# Substitutions in a nanobody against a nuclear transport factor 2 family protein

The target is a nuclear transport factor 2 family protein from Polynucleobacter, possibly one domain of it.

Target sequence: MPEIDLHLEGENLYRQFITEIVGQNWSAVEAMISPSFQSVHSDGARDHIAELALIKGVNLGIYTLHDFKVTKANNHLVVTSWISIEETINGERLSTKSSPRLSVWDKTPTGWQLIALANFNPV

Starting nanobody: EVQLVESGGGLVQPGRSLTLSCAASGFTVSSRVMGWYRQAPGKQRELVAAITKLGTIYADSVKGRFTISRDNAKNSIYLQMNSLRPEDTALYYCAAFKLASGGRTYWGQGTQVTVSS

Modelled complex:
Amino acid sequence: MPEIDLHLEGENLYRQFITEIVGQNWSAVEAMISPSFQSVHSDGARDHIAELALIKGVNLGIYTLHDFKVTKANNHLVVTSWISIEETINGERLSTKSSPRLSVWDKTPTGWQLIALANFNPV
Amino acid sequence: EVQLVESGGGLVQPGRSLTLSCAASGFTVSSRVMGWYRQAPGKQRELVAAITKLGTIYADSVKGRFTISRDNAKNSIYLQMNSLRPEDTALYYCAAFKLASGGRTYWGQGTQVTVSS
Repeated sequence: MPEIDLHLEGENLYRQFITEIVGQNWSAVEAMISPSFQSVHSDGARDHIAELALIKGVNLGIYTLHDFKVTKANNHLVVTSWISIEETINGERLSTKSSPRLSVWDKTPTGWQLIALANFNPV
Repeated sequence: EVQLVESGGGLVQPGRSLTLSCAASGFTVSSRVMGWYRQAPGKQRELVAAITKLGTIYADSVKGRFTISRDNAKNSIYLQMNSLRPEDTALYYCAAFKLASGGRTYWGQGTQVTVSS
């Protein structure tokens, strides 16, 4: 019973985060990211300000989030998933590559905050 | 070939101002998130300011004192640094962020800023 609720809760956290980015709801995105946040990408680590800068430069096309797994550690939810991006350019469908995502969410008195993110983009 | 060339660093007294410049080649500065990082001795490199298509972002330690700007005609970015403090002493780097789709972040060689009496 609690594990099913945690899975839905963790999945919904990441889905909402991506939805707010795509909608360019920047005050919502900024509120979701902890001041203690760290991320890692292929080019190294970012703090919350550097990640926000990168996110504001992102232009996600059509995408699908899938294969969610959620675990709990103390006051944290650890969420993994895969993202597939599907785009059409000049009338032709482009092949997309599924890539894994990790996020860690911390329960605070005002709600959940993102404290860690890892984005692996295959070459 | 992507290149970033910084200039404008130097030695200044506390309370004074400096303007850093970064001239870019091999890409258009408006096509990337551009930023200024700094690294003080014994510290990790940190983002100071960034400029995106949607606006600017600043580290808390520099808000109200530093201003990042972009001149698309000169394919350059700038950092106006006002009310400088000894704590602003660092090697300052221009950076062109990687794209969301991948690639690498490009860095300049850095320009030293020293704030001392």

The site on the target comprises helical residues (Ile49, Ala50, Leu52, Ala53, Leu54, Lys56, Gly57), strand residues (Glu87, Thr88, Ile89) and loop residues (Ser42, Asp43, Arg46, Val58, Asn121, Pro122). Numbering runs sequentially along each chain rather than by an antibody scheme.

All structures and outcomes here are computed, and none is measured in a laboratory. Each mutant is compared with the parent sequence, meaning the best design so far. Substitutions are always in the binder.

## Phe97Leu

Problem: Would Phe97Leu be a step backward for this binder?

Solution: Yes, predicted binding worsens. Phe97, in CDR3, rests against Ala53 and Leu54 of the target helix, and with leucine the binder cannot be placed reliably. Leucine is also hydrophobic, so the size or flat shape of the ring probably matters. The parent sequence stays.

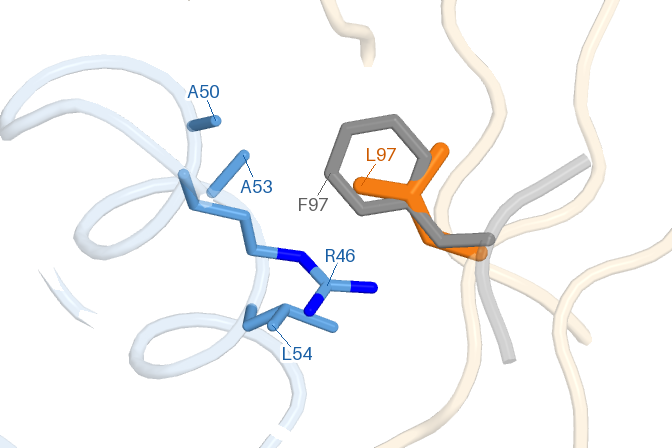
Phe97Leu, with the old side chain gray, the new one orange, and target Arg46, Ala50, Ala53 and Leu54 blue. Here and below, any dashes link polar atoms that lie close in one sampled model; only those that persist from model to model count as bonds in the text.

## Leu54Asn/Phe97Leu

Problem: Does Leu54Asn/Phe97Leu outperform the parent sequence at binding?

Solution: No, they are predicted to perform about alike. In CDR2, the binder's Leu54 lies against target Trp26 and Lys56. Asparagine keeps the Trp26 contact and hydrogen-bonds to the Lys56 backbone. Binder Leu97 reaches target Leu54 but not Ala53. Since Phe97Leu alone is a loss, Leu54Asn appears to compensate. Neither is kept.

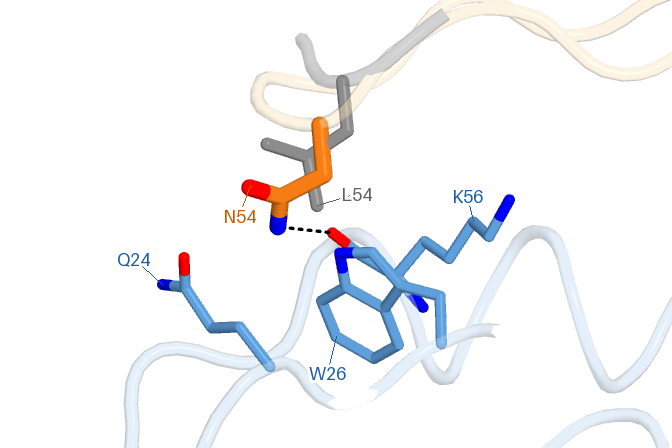
Leu54Asn beside target Gln24, Trp26 and Lys56.

## Thr52His/Phe97Asn

Problem: In your view, is Thr52His/Phe97Asn a gain or a loss for binding?

Solution: Seemingly a loss, and a large one in the prediction. Thr52, in CDR2, contacts target Ala53 and Lys56, on the helix that Phe97 also covers. The mutant has no dependable binding position. Histidine may crowd the helix and polar asparagine may suit it poorly, but their effects cannot be separated. Both are dropped.

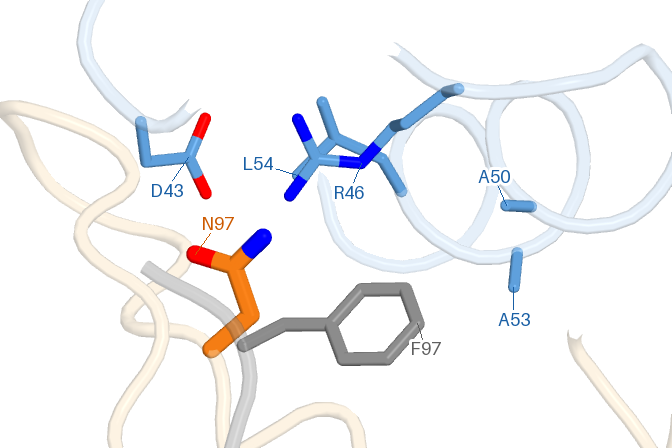
Phe97Asn, with the mutant laid onto the parent's pose, near target Asp43, Arg46, Ala53 and Leu54.

## Leu54Gly

Problem: Weaker or stronger: the binder with Leu54Gly?

Solution: Stronger, by prediction. Where leucine leans on target Trp26 and Lys56, glycine only grazes them, so added contact is not the explanation. Glycine, like asparagine, tolerates backbone angles that are awkward for leucine, and it may relax the CDR2 turn. This mutant becomes the parent sequence.

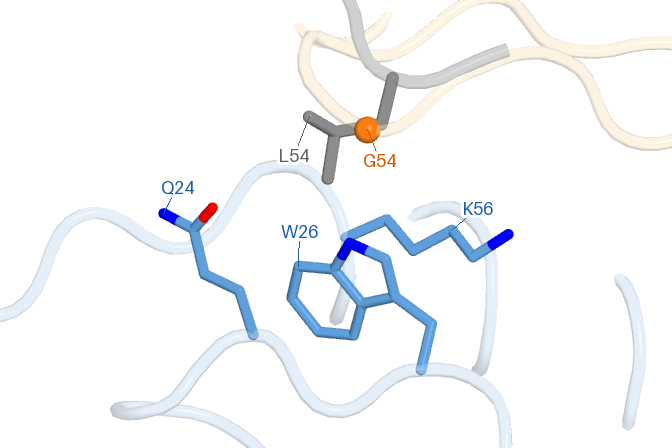
Leu54Gly beside target Gln24, Trp26 and Lys56.

## Ala100Gly

Problem: What does Ala100Gly do to binding?

Solution: It greatly impairs predicted binding. In the parent, Ala100 of CDR3 touches target Val58, and its backbone hydrogen-bonds to target Glu87 and Asn121. With glycine, no convincing complex emerges. Glycine could make the same backbone bonds, so the likely cost is a floppier loop that presents them less well, perhaps along with the missing methyl contact. Ala100 stays.

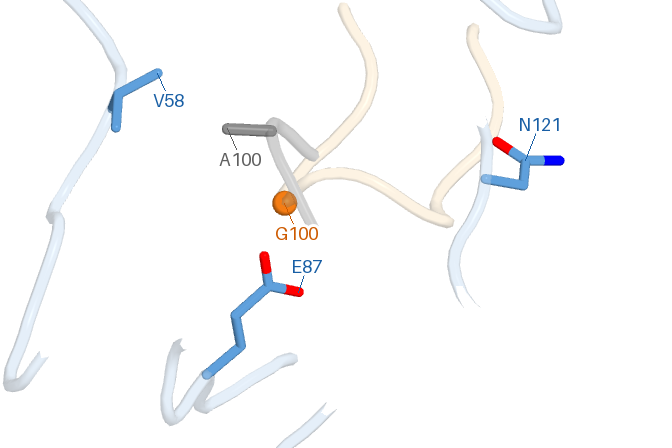
Ala100Gly near target Val58, Glu87 and Asn121.

## Lys98Pro

Problem: How does Lys98Pro alter the interaction between binder and target?

Solution: The modelled interaction is enhanced. Lys98, in CDR3, hydrogen-bonds to target His41 and lies against His41, Asp43 and Leu54. Proline keeps only the contact with target Leu54, but the binder shifts. Its Thr105 gains a backbone hydrogen bond to target Asp43 and a hydrogen bond to target Arg46, while Thr52 leaves target Ala53 and Ala100 leaves target Val58.

Proline restricts the backbone and may hold CDR3 in a shape that favors the new bonds. Lys98Pro joins Leu54Gly in the parent sequence.

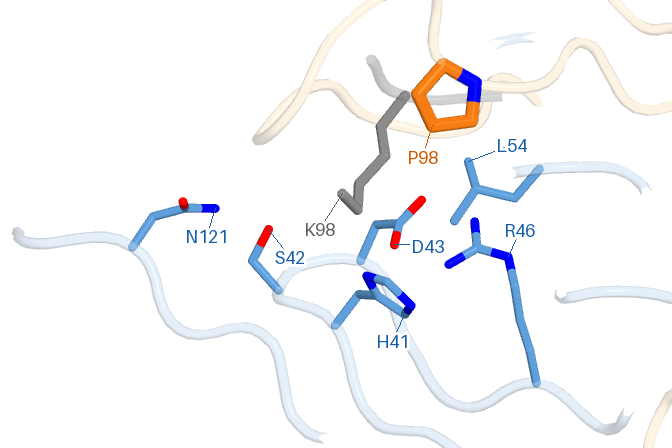
Lys98Pro near target His41, Asp43, Arg46 and Leu54.

## Phe97Ala/Pro98Lys

Problem: Would Phe97Ala/Pro98Lys set this binder back?

Solution: Yes, computed binding worsens sharply. The parent's Phe97 and Pro98 both meet target Leu54, with Phe97 also covering Ala53, whereas the mutant's placement is uncertain. Lysine undoes the previous gain, and alanine presumably leaves a gap where the ring sits. The parent sequence stands.

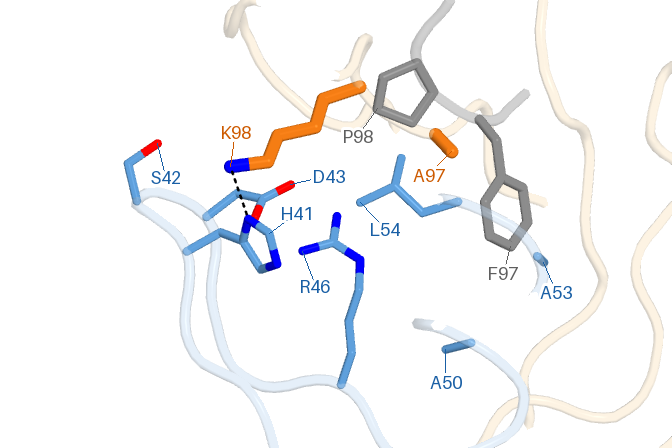
Phe97Ala/Pro98Lys near target His41, Asp43, Ala53 and Leu54.

## Phe97Ile

Problem: Does the Phe97Ile mutant bind better than the parent sequence?

Solution: No, it is predicted to underperform by a wide margin. Without the ring against target Ala53 and Leu54, the binder finds no reliable position. Isoleucine is shorter and branches near the backbone, so it probably cannot fill the same space. As with leucine, hydrophobicity alone seems insufficient. Phe97 stays.

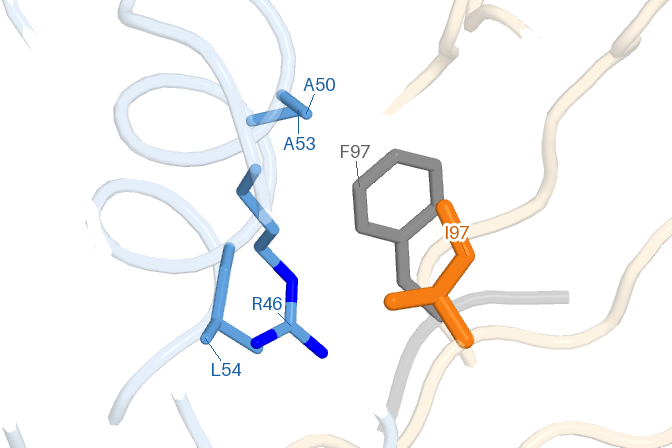
Phe97Ile near target Arg46, Ala50, Ala53 and Leu54.

## Ile57Tyr/Leu99Pro

Problem: Would you call Ile57Tyr/Leu99Pro a gain or a loss for binding?

Solution: Seemingly a large loss, as modelled. Ile57, in CDR2, sits on a hydrophobic patch formed by target Ile49, Leu52 and Ala53. Leu99, in CDR3, just brushes target Gly57, Val58 and Asn59. The mutant's complex is too uncertain to interpret. Tyrosine may be too bulky, a second consecutive proline may distort CDR3, or both. Neither is carried forward.

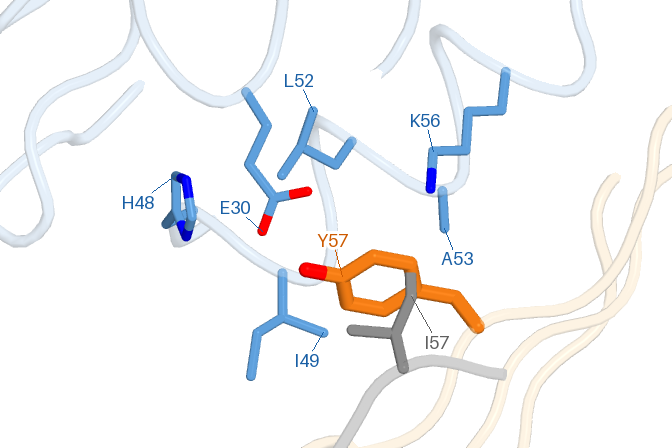
Ile57Tyr near target Ile49, Leu52, Ala53 and Lys56.

## Thr52Trp/Pro98Gln

Problem: Is the binder weaker or stronger with Thr52Trp/Pro98Gln?

Solution: Weaker, according to the prediction. Binder Thr52 touches only target Lys56, while tryptophan also reaches Ala53 and Gly57. Glutamine trades proline's contact with target Leu54 for hydrogen bonds to His41 and Ser42 and contact with Asp43. The binder shifts, its Ser31 bonding to target Asn90 and its Leu99 meeting target Ile89.

These added contacts do not explain the loss, though giving up proline's rigidity may contribute. The parent sequence stays.

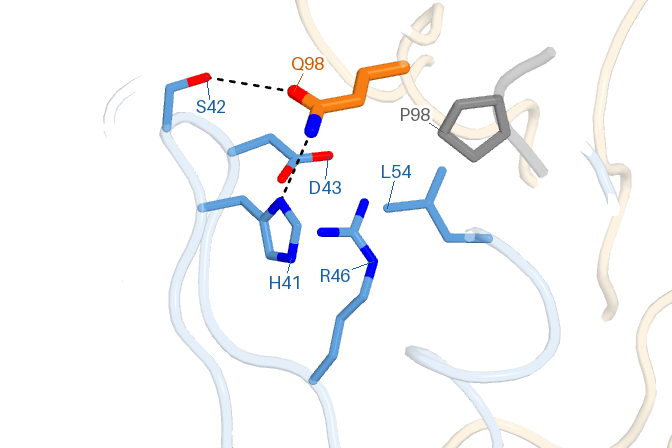
Pro98Gln near target His41, Ser42, Asp43 and Leu54.

## Pro98Arg/Ser101Asn

Problem: What effect does Pro98Arg/Ser101Asn have on binding?

Solution: It is expected to impair binding severely. Arginine keeps the contact with target Leu54, hydrogen-bonds to His41 and forms a salt bridge with Asp43, but it also brings positive charge close to target Arg46. Further along CDR3, Ser101 hydrogen-bonds to the target's Arg101, whereas asparagine lies against target Glu87 and makes a backbone hydrogen bond to it.

The binder shifts, adding packing through its Thr52, Leu99 and Ala100 but losing the backbone bond from Thr105 to target Asp43. That loss and charge repulsion are plausible costs, although neither substitution is isolated. Both are dropped.

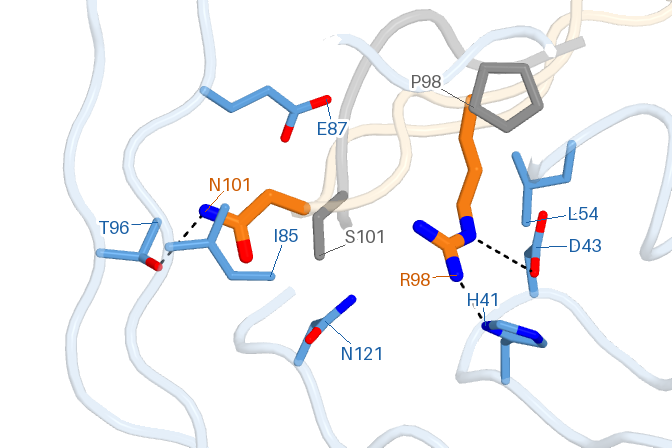
Pro98Arg/Ser101Asn near target His41, Asp43, Leu54, Glu87 and Asn121.

## Ile57Tyr/Phe97Ile

Problem: How does Ile57Tyr/Phe97Ile change the interaction with the target?

Solution: The computed interaction is greatly diminished. The binder docks differently: Tyr57 contacts target Ile49, Ala50 and Ala53 but not Leu52, and Ile97 keeps target Leu54 but not Ala53. Phe97Ile is already a large loss alone, so this shows only that tyrosine does not rescue it. The parent sequence is unchanged.

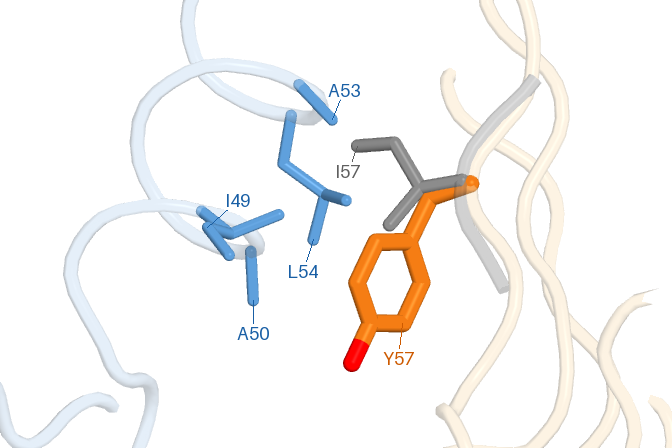
Ile57Tyr, with the old binder laid onto the new pose, near target Ile49, Ala50, Ala53 and Leu54.

## Ile57Thr/Phe97Val

Problem: Would Ile57Thr/Phe97Val be a step backward?

Solution: Yes, predicted binding is far worse. The binder's Ile57 and Phe97 together cover target Ile49, Leu52, Ala53 and Leu54, and shrinking both leaves no trustworthy arrangement. Too little hydrophobic surface probably remains against the helix, though each substitution's share is unknown. Neither is kept.

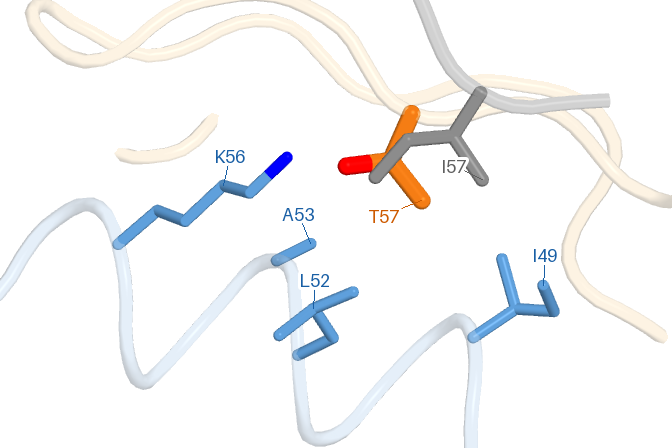
Ile57Thr near target Ile49, Leu52, Ala53 and Lys56.

## Ile57Asn/Ser101Thr

Problem: Does Ile57Asn/Ser101Thr outperform the parent sequence?

Solution: No, it falls far short in modelled binding. The binder cannot be positioned with any assurance. Asparagine would put a polar amide against target Ile49, Leu52 and Ala53, and threonine's extra methyl might disturb the hydrogen bond from binder Ser101 to target Arg101. Either could be responsible, and the parent sequence stands.

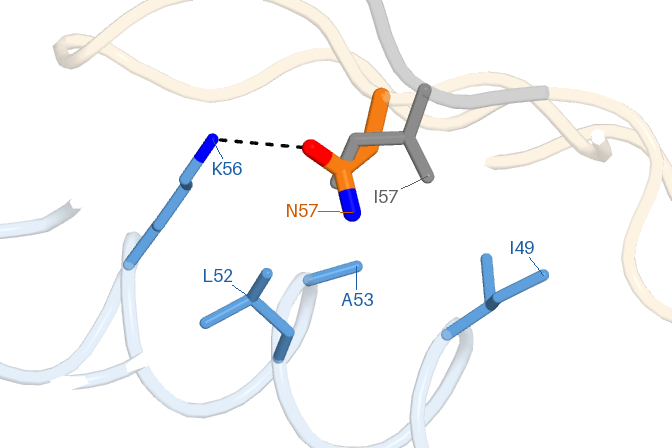
Ile57Asn near target Ile49, Leu52, Ala53 and Lys56.

## Thr52Glu

Problem: Is Thr52Glu, in your judgment, a gain or a loss for binding?

Solution: Seemingly a heavy loss in predicted binding. Glutamate keeps threonine's contact with target Lys56 and adds a salt bridge to it, so the contacts do not account for the result. One possibility is that stripping water from the carboxylate costs more than the ion pair returns. Thr52 stays.

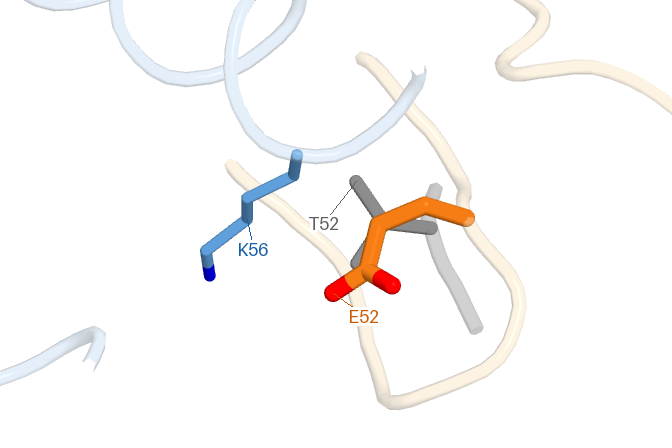
Thr52Glu beside target Lys56.

## Gly102Ser/Arg104Lys

Problem: Weaker or stronger: the binder with Gly102Ser/Arg104Lys?

Solution: Stronger, as computed. Both CDR3 positions are peripheral. Residue 102 skims target Ser42 and Asn121, and as serine also Pro122, while residue 104 makes only glancing contact with target Asp43 before and after.

The larger change is at binder Ser101, which gains backbone hydrogen bonds to target Glu87 and Asn121 and a side-chain bond to Glu87. The pair may settle the loop into a better shape, but neither substitution can be credited alone. Both are carried forward.

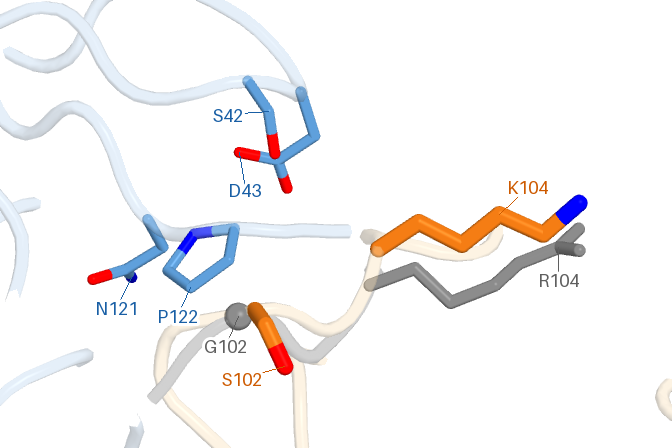
Gly102Ser/Arg104Lys near target Ser42, Asp43, Asn121 and Pro122.

## Leu54Gly/Lys98Pro/Gly102Ser/Arg104Lys

The best design overall combines these substitutions. Its predicted binding is far better than that of the starting nanobody, and its interface is modelled with moderate confidence.

Final sequence: EVQLVESGGGLVQPGRSLTLSCAASGFTVSSRVMGWYRQAPGKQRELVAAITKGGTIYADSVKGRFTISRDNAKNSIYLQMNSLRPEDTALYYCAAFPLASSGKTYWGQGTQVTVSS

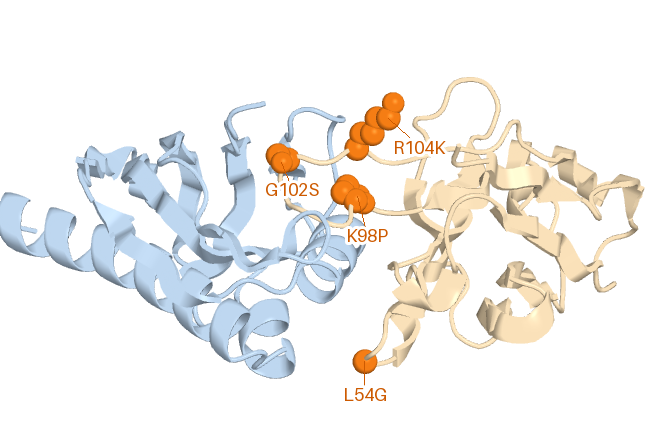
The whole final complex, with the target pale blue, the binder pale orange, and side chains that differ from the start as orange spheres.

## What this target wants from a binder

The predictions favor well-fitted hydrophobic cover on the target helix. Binder Phe97, on target Ala53 and Leu54, is the clearest case, since leucine and isoleucine each fall short of the aromatic ring. Binder Ile57 suits target Ile49, Leu52 and Ala53, although its replacements are tested only alongside other substitutions. The binder's Val33 and framework Leu47, never varied, add to this cover, and small, neutral Thr52 is preferred to glutamate beside target Lys56.

At the polar part of the site, the predictions favor hydrogen bonds from small hydroxyl-bearing residues: binder Ser101 to target Glu87 and Asn121, and binder Thr105 to target Asp43 and Arg46. Loop shape appears to matter too, with the binder's Gly54 favored in CDR2, and Pro98, Ala100 and the Ser102/Lys104 pair in CDR3.

The predictions argue against shrinking the hydrophobic anchors or making them polar, and against glycine at binder position 100. They also give no support to adding bulk or charge at positions 52 and 98 simply to gain contacts, since a mutant can form a new salt bridge and still have much weaker predicted binding.